# Shaping a Minibinder for Peptide Deformylase

Our target was peptide deformylase from an unclassified member of the Verrucomicrobiota. Enzymes of this family remove the formyl group from the first methionine of newly made proteins.

The target sequence: MSRQKKDKKATTKPLEVVKYGHPALRSKGRKIEKIDESILTLAEEMIETMYEEDGCGLAAHQVGRSVQLAVIDVMPAFEDRPSRAWVGGREIEVGSLMPLVMINPEIHAVGDERTIETEGCLSMPGLHNEVERPARVRVVCQDIDGSTLDFEAEGLLSRAAQHEVDHLHGILFIDYLSPETLAEHQPLLRKFQAKSFPF

The starting binder, 84 residues long: MDVEAALYRMATEAGRMANSIDDPEERRRYYMKQHVHNLLLISLIADSLTEEKFRRLREILVYLGFPEEELDEVQEAWRKRMAQ

This is the structural model for those sequences.
């Protein structure tokens, strides 16, 4: 008889999101050489985890898996933080990419325009700061069928893609902050580390 | 049949189903089903949809536990459109 909601059968949350201080967040993601059943299952679980956590993106590193896989859905925030996307030169409905799966993504700035917007991270809950990034990007990745997906993005989708690709290389958005600004966040960062390693 | 509209509707219905399902394993399979239908739609829009790509996406649906027949009418309509 199971009385605990925190049992290992916590089937309502397929994966645990690791918090700041966990070594996976600083590791280099390995390229996925074969898109097999384990990768498809991981993508499914990451999409569910992203939605359960109310995130707009999740990288495999954030669930303790150092592979180049990320998922994104910007539609829940679309009214407040809009996005635009293009495939094959045609502007498309952003929802037609969502939930987005990116395998082995490469990302490149398009043009010189930059934006400053607030970012947060599921691995650092409650920590937010403005980050400057390219306004428009081109993303080239594999999809779950192994074929190439090649799109351009602006707005939240552009920012989320850059944020998630950074994760796959061990880069956190706090790495863009000045030492002074980062120092203001240290009490909260230390709190995450304490929770991850109980006495 | 309007192939784009059909694929859009199938993706929307999969998302709606996912939102109404309590079982987490079943729910996440519907999120992935939504993704697959959207990928077919995007491939059609980008004029990059091939018989090979359609076949591979059907195989992923089977892996996810969905019958291939859902796409039979759409695939036939798409083939007729290409033949014109």
């Amino acid at each position: 008889m199971s009385r605990q909601k925190k049992d290992k059968k916590a089937t309502t949350k397929p994966l645990e999101v690791v918090k700041y201080g966990h070594p996976a967040l600083r590791s280099k993601g390995r390229k996925i050489e074969k898109i097999d059943e384990s990768i498809l299952t991981l993508a499914e679980e990451m999409i569910e985890t992203m939605y359960e956590e109310d995130g707009c993106g999740l990288a495999a590193h954030q669930v303790g898996r150092s592979v180049q896989l990320a998922v994104i859905d910007v539609m829940p925030a679309f009214e407040d933080r809009p996005s635009r996307a293009w495939v094959g030169g045609r502007e498309i409905e952003v929802g037609s990419l969502m939930p987005l799966v990116m395998i082995n993504p490469e990302i490149h700035a398009v043009g010189d325009e930059r934006t400053i917007e607030t970012e947060g991270c599921l691995s650092m809950p409650g920590l937010h700061n403005e980050v400057e990034r390219p306004a428009r990007v081109r993303v080239v990745c594999q999809d779950i069928d192994g074929s190439t997906l090649d799109f351009e993005a602006e707005g939240l989708l552009s920012r989320a893609a850059q944020h998630e690709v950074d994760h796959l290389h061990g880069i956190l958005f706090i790495d863009y902050l000045s030492p002074e600004t980062l120092a203001e966040h240290q009490p909260l960062l230390r709190k995450f580390q304490a929770k991850s390693f109980p006495f | 049949m309007d192939v784009e509209a059909a694929l859009y509707r199938m993706a929307t219905e999969a998302g709606r189903m996912a939102n109404s399902i309590d079982d987490p394993e079943e729910r996440r399979r519907y999120y992935m089903k939504q993704h697959v239908h959207n990928l077919l739609l995007i491939s059609l829009i980008a004029d990059s949809l091939t018989e090979e790509k359609f076949r591979r996406l059907r195989e992923i649906l089977v892996y996810l536990g969905f019958p291939e027949e859902e796409l039979d009418e759409v695939q036939e309509a798409w083939r007729k459109r290409m033949a014109q």

Picture the site on the target: a helix carrying acidic E37, E44, E48 and E52, a largely nonpolar stretch from V87 to V101, and a loop containing D143, I144 and D145. The binder laid its second helix across all three, with its third helix alongside.

Everything I describe, structures and binding effects alike, was predicted by computer and never measured. Each mutant was made from the best design so far, which I call the incumbent, and compared with it.

## The D143–D145 loop and the acidic helix

We began with K53E and L64I on the binder's third helix. K53 had hydrogen-bonded to target S147, and L64 had rested against target E44. In silico, this mutant underperformed the starting design by a wide margin. No reliable binding mode emerged. A glutamate near target D145 may have been repelled, but the L64 swap could also have been responsible.

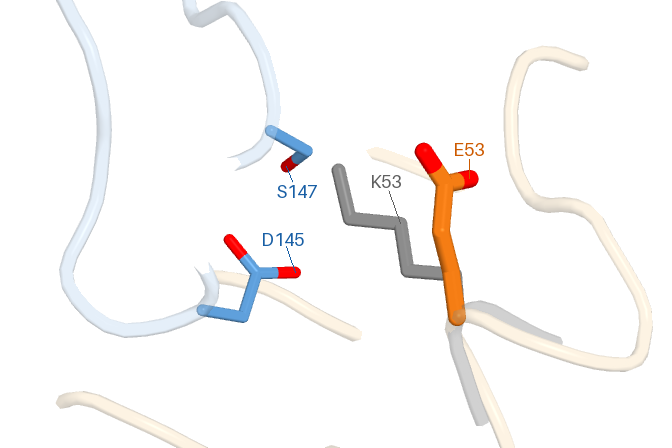
K53E laid onto the earlier pose near target D145 and S147, with the old side chain gray, the new one orange and target residues blue. Dashes in these pictures mark polar contacts in a single prediction; the text follows the consensus of the predictions, so the two can differ.

Next came H35W and V36A. Binder H35 had hydrogen-bonded to the target's P99 backbone and D143 while nestling against L100, V101 and I144; binder V36 had only grazed target I144. The pair underperformed in silico, and its placement was uncertain. Tryptophan is bulkier and has just one ring nitrogen, so it plausibly could not reproduce histidine's fit, though neither swap was tested alone.

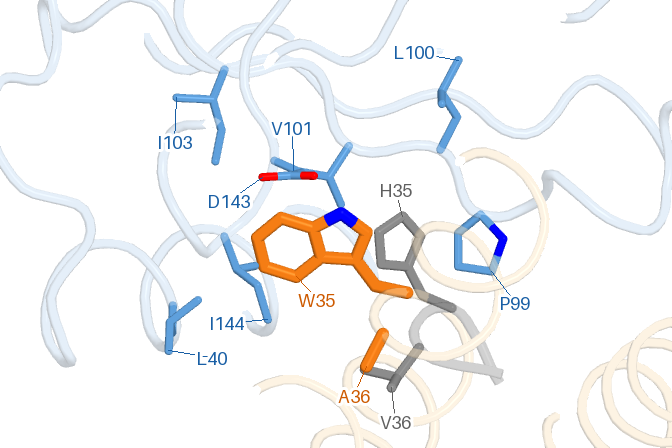
H35W and V36A among target P99, V101, D143 and I144.

R27E and L39V altered an arginine that had formed salt bridges with target E48 and E52, and a leucine lying against target D143. The mutant badly underperformed in silico, with no trustworthy pose. My suspect is the charge reversal, which would have put an acid opposite two others.

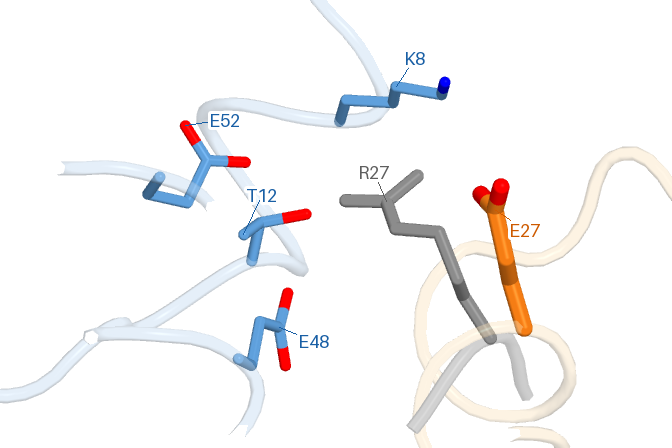
R27E with target K8, T12, E48 and E52.

## The V87 patch and the flanks of the site

Now consider I42V with E69D. Binder I42 had touched target V87, I92 and S96, while E69, on the fourth helix, had no lasting partner. This mutant outperformed the starting design in silico and became the incumbent. V42 still met target V87 and S96, and D69 stayed clear of the interface. Perhaps the smaller side chain sat more comfortably, but the contacts offered no clear explanation.

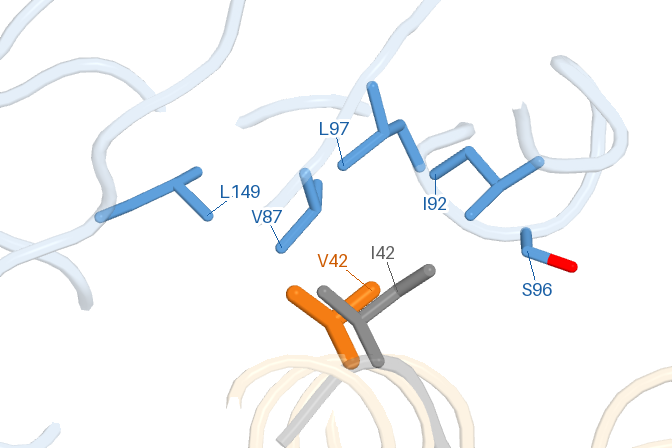
I42V beside target V87, I92 and S96.

On that background came K53L and L64I. Here K53 had a salt bridge to target D145 and a hydrogen bond to target S147, while L64 brushed target E44. The result underperformed heavily in silico and could not be placed reliably. Leucine can make neither of lysine's polar bonds, which may have mattered. Notice, though, that both K53 mutants also carried L64I.

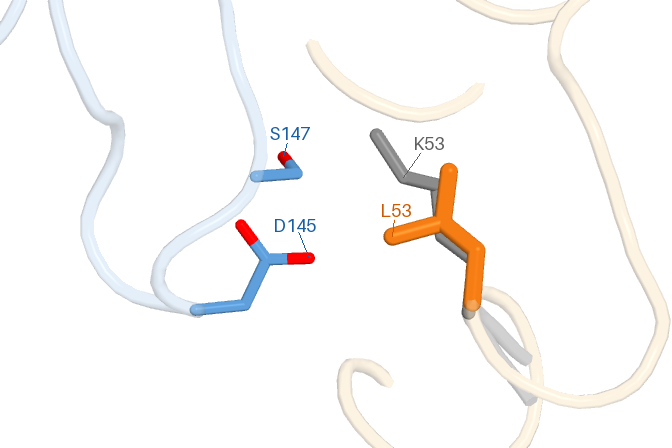
K53L near target D145 and S147.

D22F and A46L changed a binder loop residue with no stable target contact and an alanine just reaching target V87. In silico, the mutant greatly underperformed the incumbent, leaving no dependable pose to inspect. Leucine might have crowded the patch, or phenylalanine might have unsettled the loop.

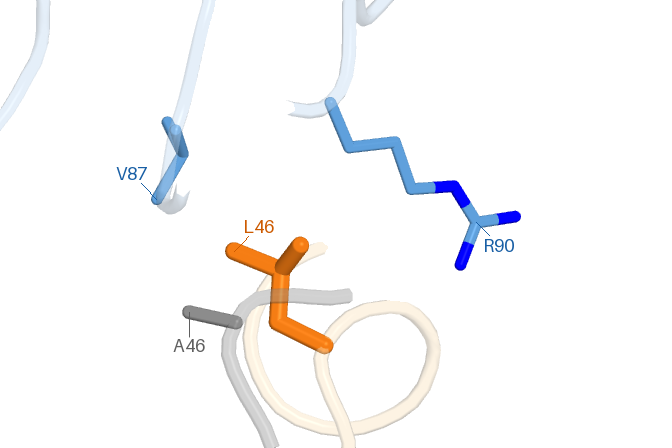
A46L beside target V87 and R90.

E4V and Y63R involved both flanks: E4 had formed a salt bridge with target R90, and Y63 had leaned on target E37. This combination underperformed in silico. V4 had no steady partner, while R63 gained a salt bridge to target E37. Among other shifts, binder I45 traded its packing against target R90 and I92 for a backbone hydrogen bond to R90. Apparently the new bonds did not repay what was lost.

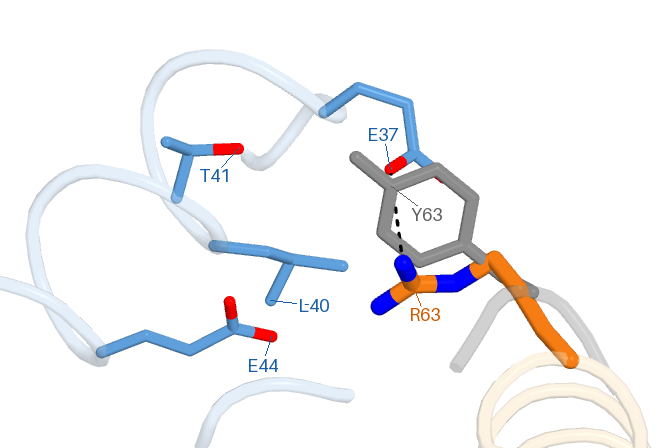
Y63R with target E37, L40, T41 and E44.

## The central face of the second helix

L39A was a single swap, at a leucine that had pressed against target D143 and D145. It outperformed the incumbent by a large margin in silico and was carried forward. A39 scarcely reached target D143, and binder M32 gained contact with target L40. I infer that a large greasy group suited those aspartates poorly, since carboxylates prefer water or polar partners, and that trimming it let the helix settle. The earlier valine here had come with R27E, so its own effect remained unknown.

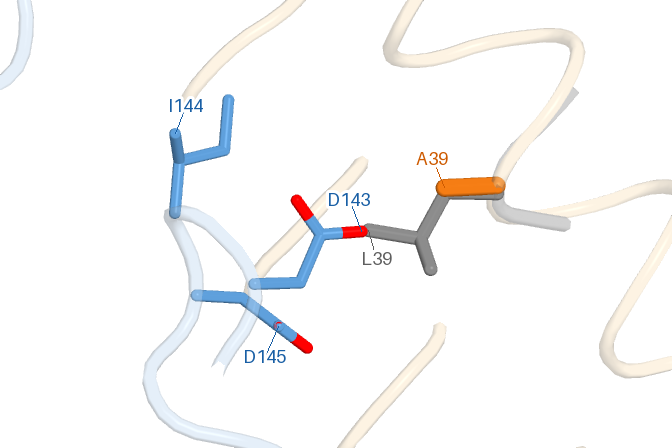
L39A facing target D143, I144 and D145.

Y31M replaced a ring that had lain across target I47, E48 and Y51. In silico, it underperformed. Methionine kept target I47 and Y51 but lost E48; binder R28 also lost target E45, and binder M32 lost target L40 and A43. The broad, rigid ring probably helped seat this whole stretch of helix.

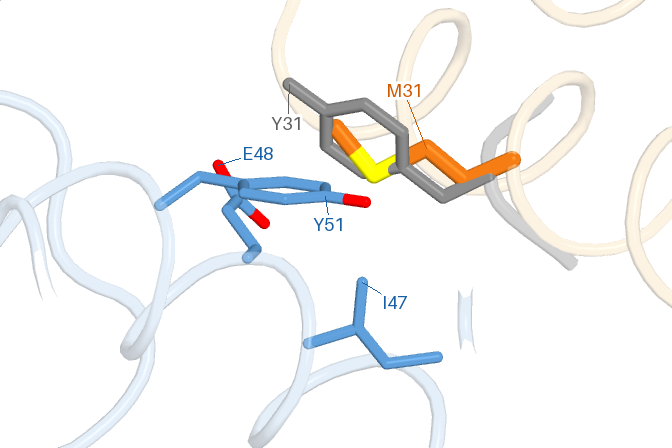
Y31M against target I47, E48 and Y51.

## Where the second and third helices met the target

Take R28E with R56F. R28 had formed a salt bridge with the target's E48, touched its E44 and E45, and hydrogen-bonded to its K13 backbone. R56 had bonded to the backbone of target D145. The mutant underperformed severely in silico, and the binder adopted a different pose. E28 landed by target P76 and close to the like-charged D54, while F56 lay among target A43, E44, I47, V101 and I144. Losing both arginines likely undermined the original arrangement, and the new ring may have favored another.

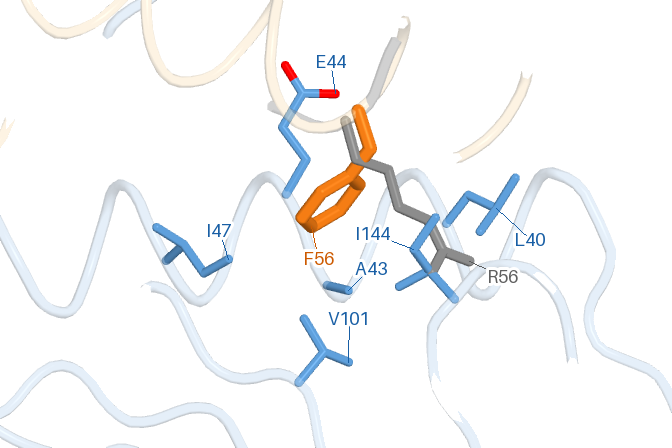
R56F, with the old binder laid onto the new pose, among target A43, E44, I47, V101 and I144.

I60V took one carbon from a side chain that had contacted target I144 and D145. This mutant underperformed the incumbent in silico. Valine retained only target I144, suggesting that isoleucine's extra reach helped cover the loop.

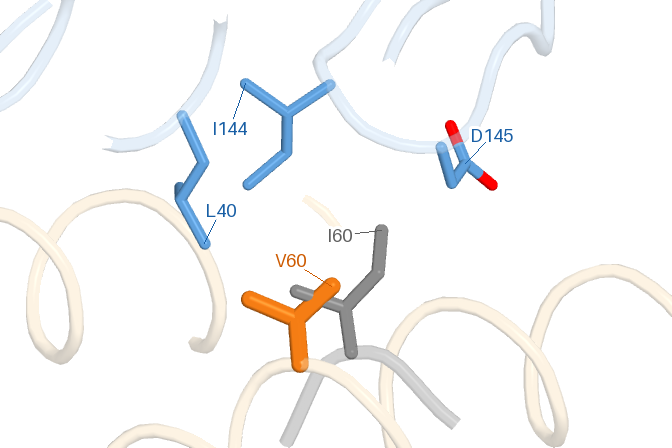
I60V near target L40, I144 and D145.

Then came Q34N and L64A. Q34 had rested on target P99, and L64 had lightly touched target E44. Together the swaps underperformed by a wide margin in silico, yielding no convincing complex. Asparagine may have fallen short of the proline, or alanine may have removed support within the binder; we cannot separate the two.

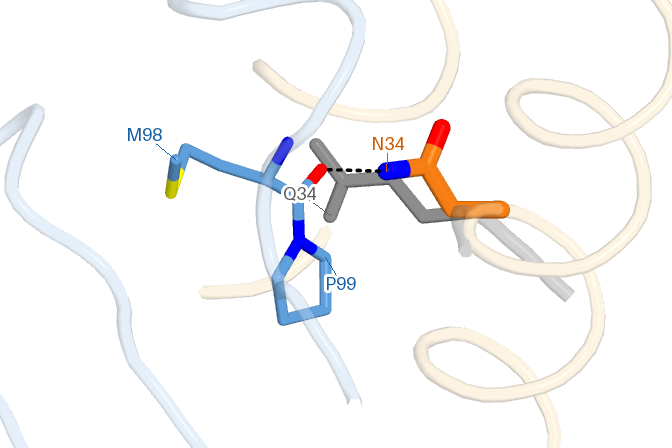
Q34N beside target M98 and P99.

## The first helix and the rim

Y8K and S20A both lay on the binder's first helix. Y8 had skimmed target E93, and S20 had no persistent contact. The mutant outperformed the incumbent in silico and took its place. Binder K8 now formed a salt bridge with target E93, while A20 remained unengaged. That charge pair is the natural explanation, although alanine's preference for helices could have contributed.

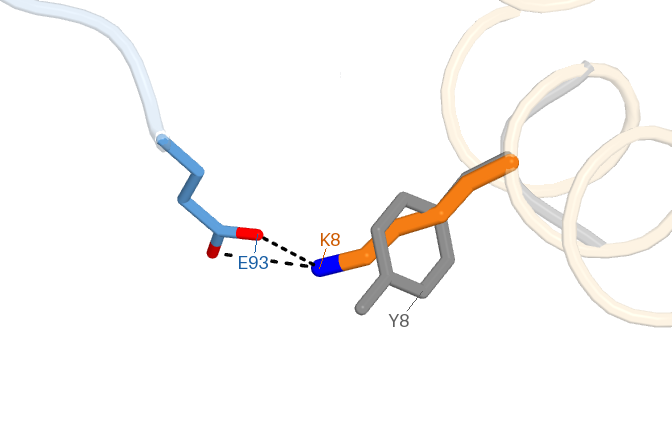
Y8K next to target E93.

N19K, I21T and H37F arrived together. Binder I21 had grazed the target's K8, and the other two had no steady partners. In silico, this mutant outperformed the incumbent, so all three swaps were kept. None of the new residues held a target contact, and binder Y31 lost its contact with target E48. The interface did not explain this gain.

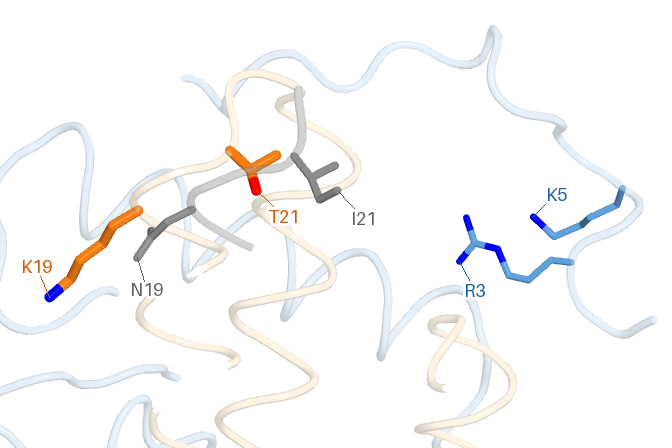
N19K and I21T with target R3 and K5.

L41M and L64H changed two leucines that had made only glancing contact, with target S96 and E44 respectively. The pair strongly underperformed in silico. Yet M41 settled against target S96, H64 hydrogen-bonded to target E44, and binder E4 and I45 regained contacts around target R90. Meanwhile, binder M32 lost target L40 and A43, and binder H35 lost its packing against target P99. Gains at the rim seem to have cost the fit at the center.

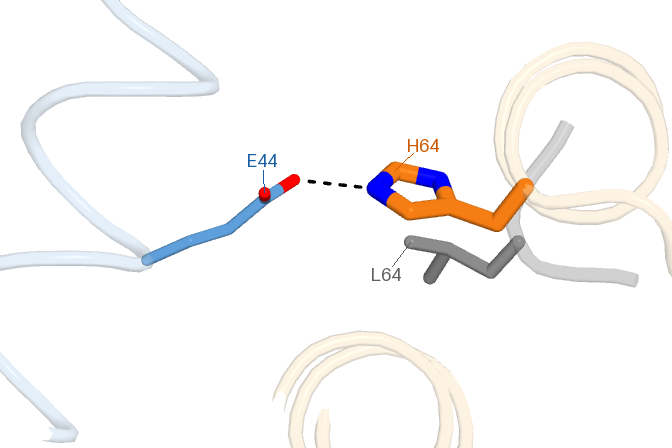
L64H beside target E44.

## The interface as a whole

The overall best design was the incumbent established by N19K, I21T and H37F, which also carried I42V, E69D, L39A, Y8K and S20A. It far outperformed the starting design in silico, with a confidently predicted interface.

Its sequence: MDVEAALKRMATEAGRMAKATDDPEERRRYYMKQHVFNALLVSLIADSLTEEKFRRLREILVYLGFPEDELDEVQEAWRKRMAQ

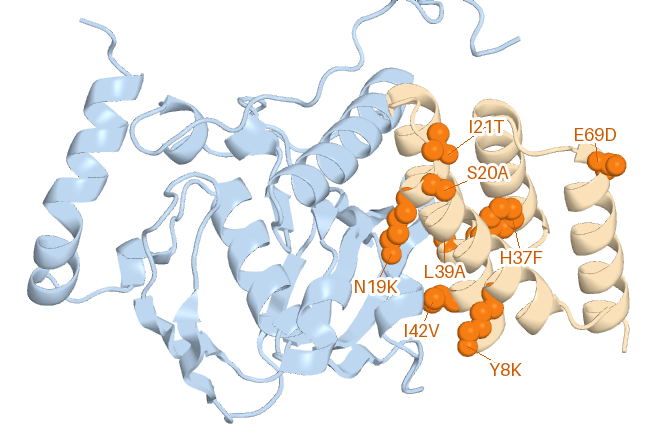
The whole final complex, with the target pale blue, the binder pale orange and side chains that differ from the start as orange spheres.

So what did this target want? At the center, the predictions favored an aromatic ring at binder position 31 against target I47 and Y51, with nonpolar M32 reaching target L40, A43 and I144. Beside them, binder Q34 covered target P99, H35 bonded to the target's P99 backbone and D143, and N38 bonded to the backbone of target G95 and M98. M32 and N38 were never swapped, so their importance rested on modelled contacts alone.

The predictions also favored positive side chains facing the target's acids: binder R27 and R28 at the acidic helix, K53 and R56 around target D145, and probably K8 opposite target E93. The preferred size depended on the spot, with alanine at binder position 39, isoleucine over valine at 60, and valine acceptable at 42.

They disfavored acids at binder positions 27, 28 and 53, extra bulk at 35 and 46, and replacement of Y63 or L64, though each of these warnings came from combined swaps. The clearest lesson from a single swap was to avoid a bulky nonpolar side chain at binder position 39, against the target's aspartates. There, less contact gave much better predicted binding.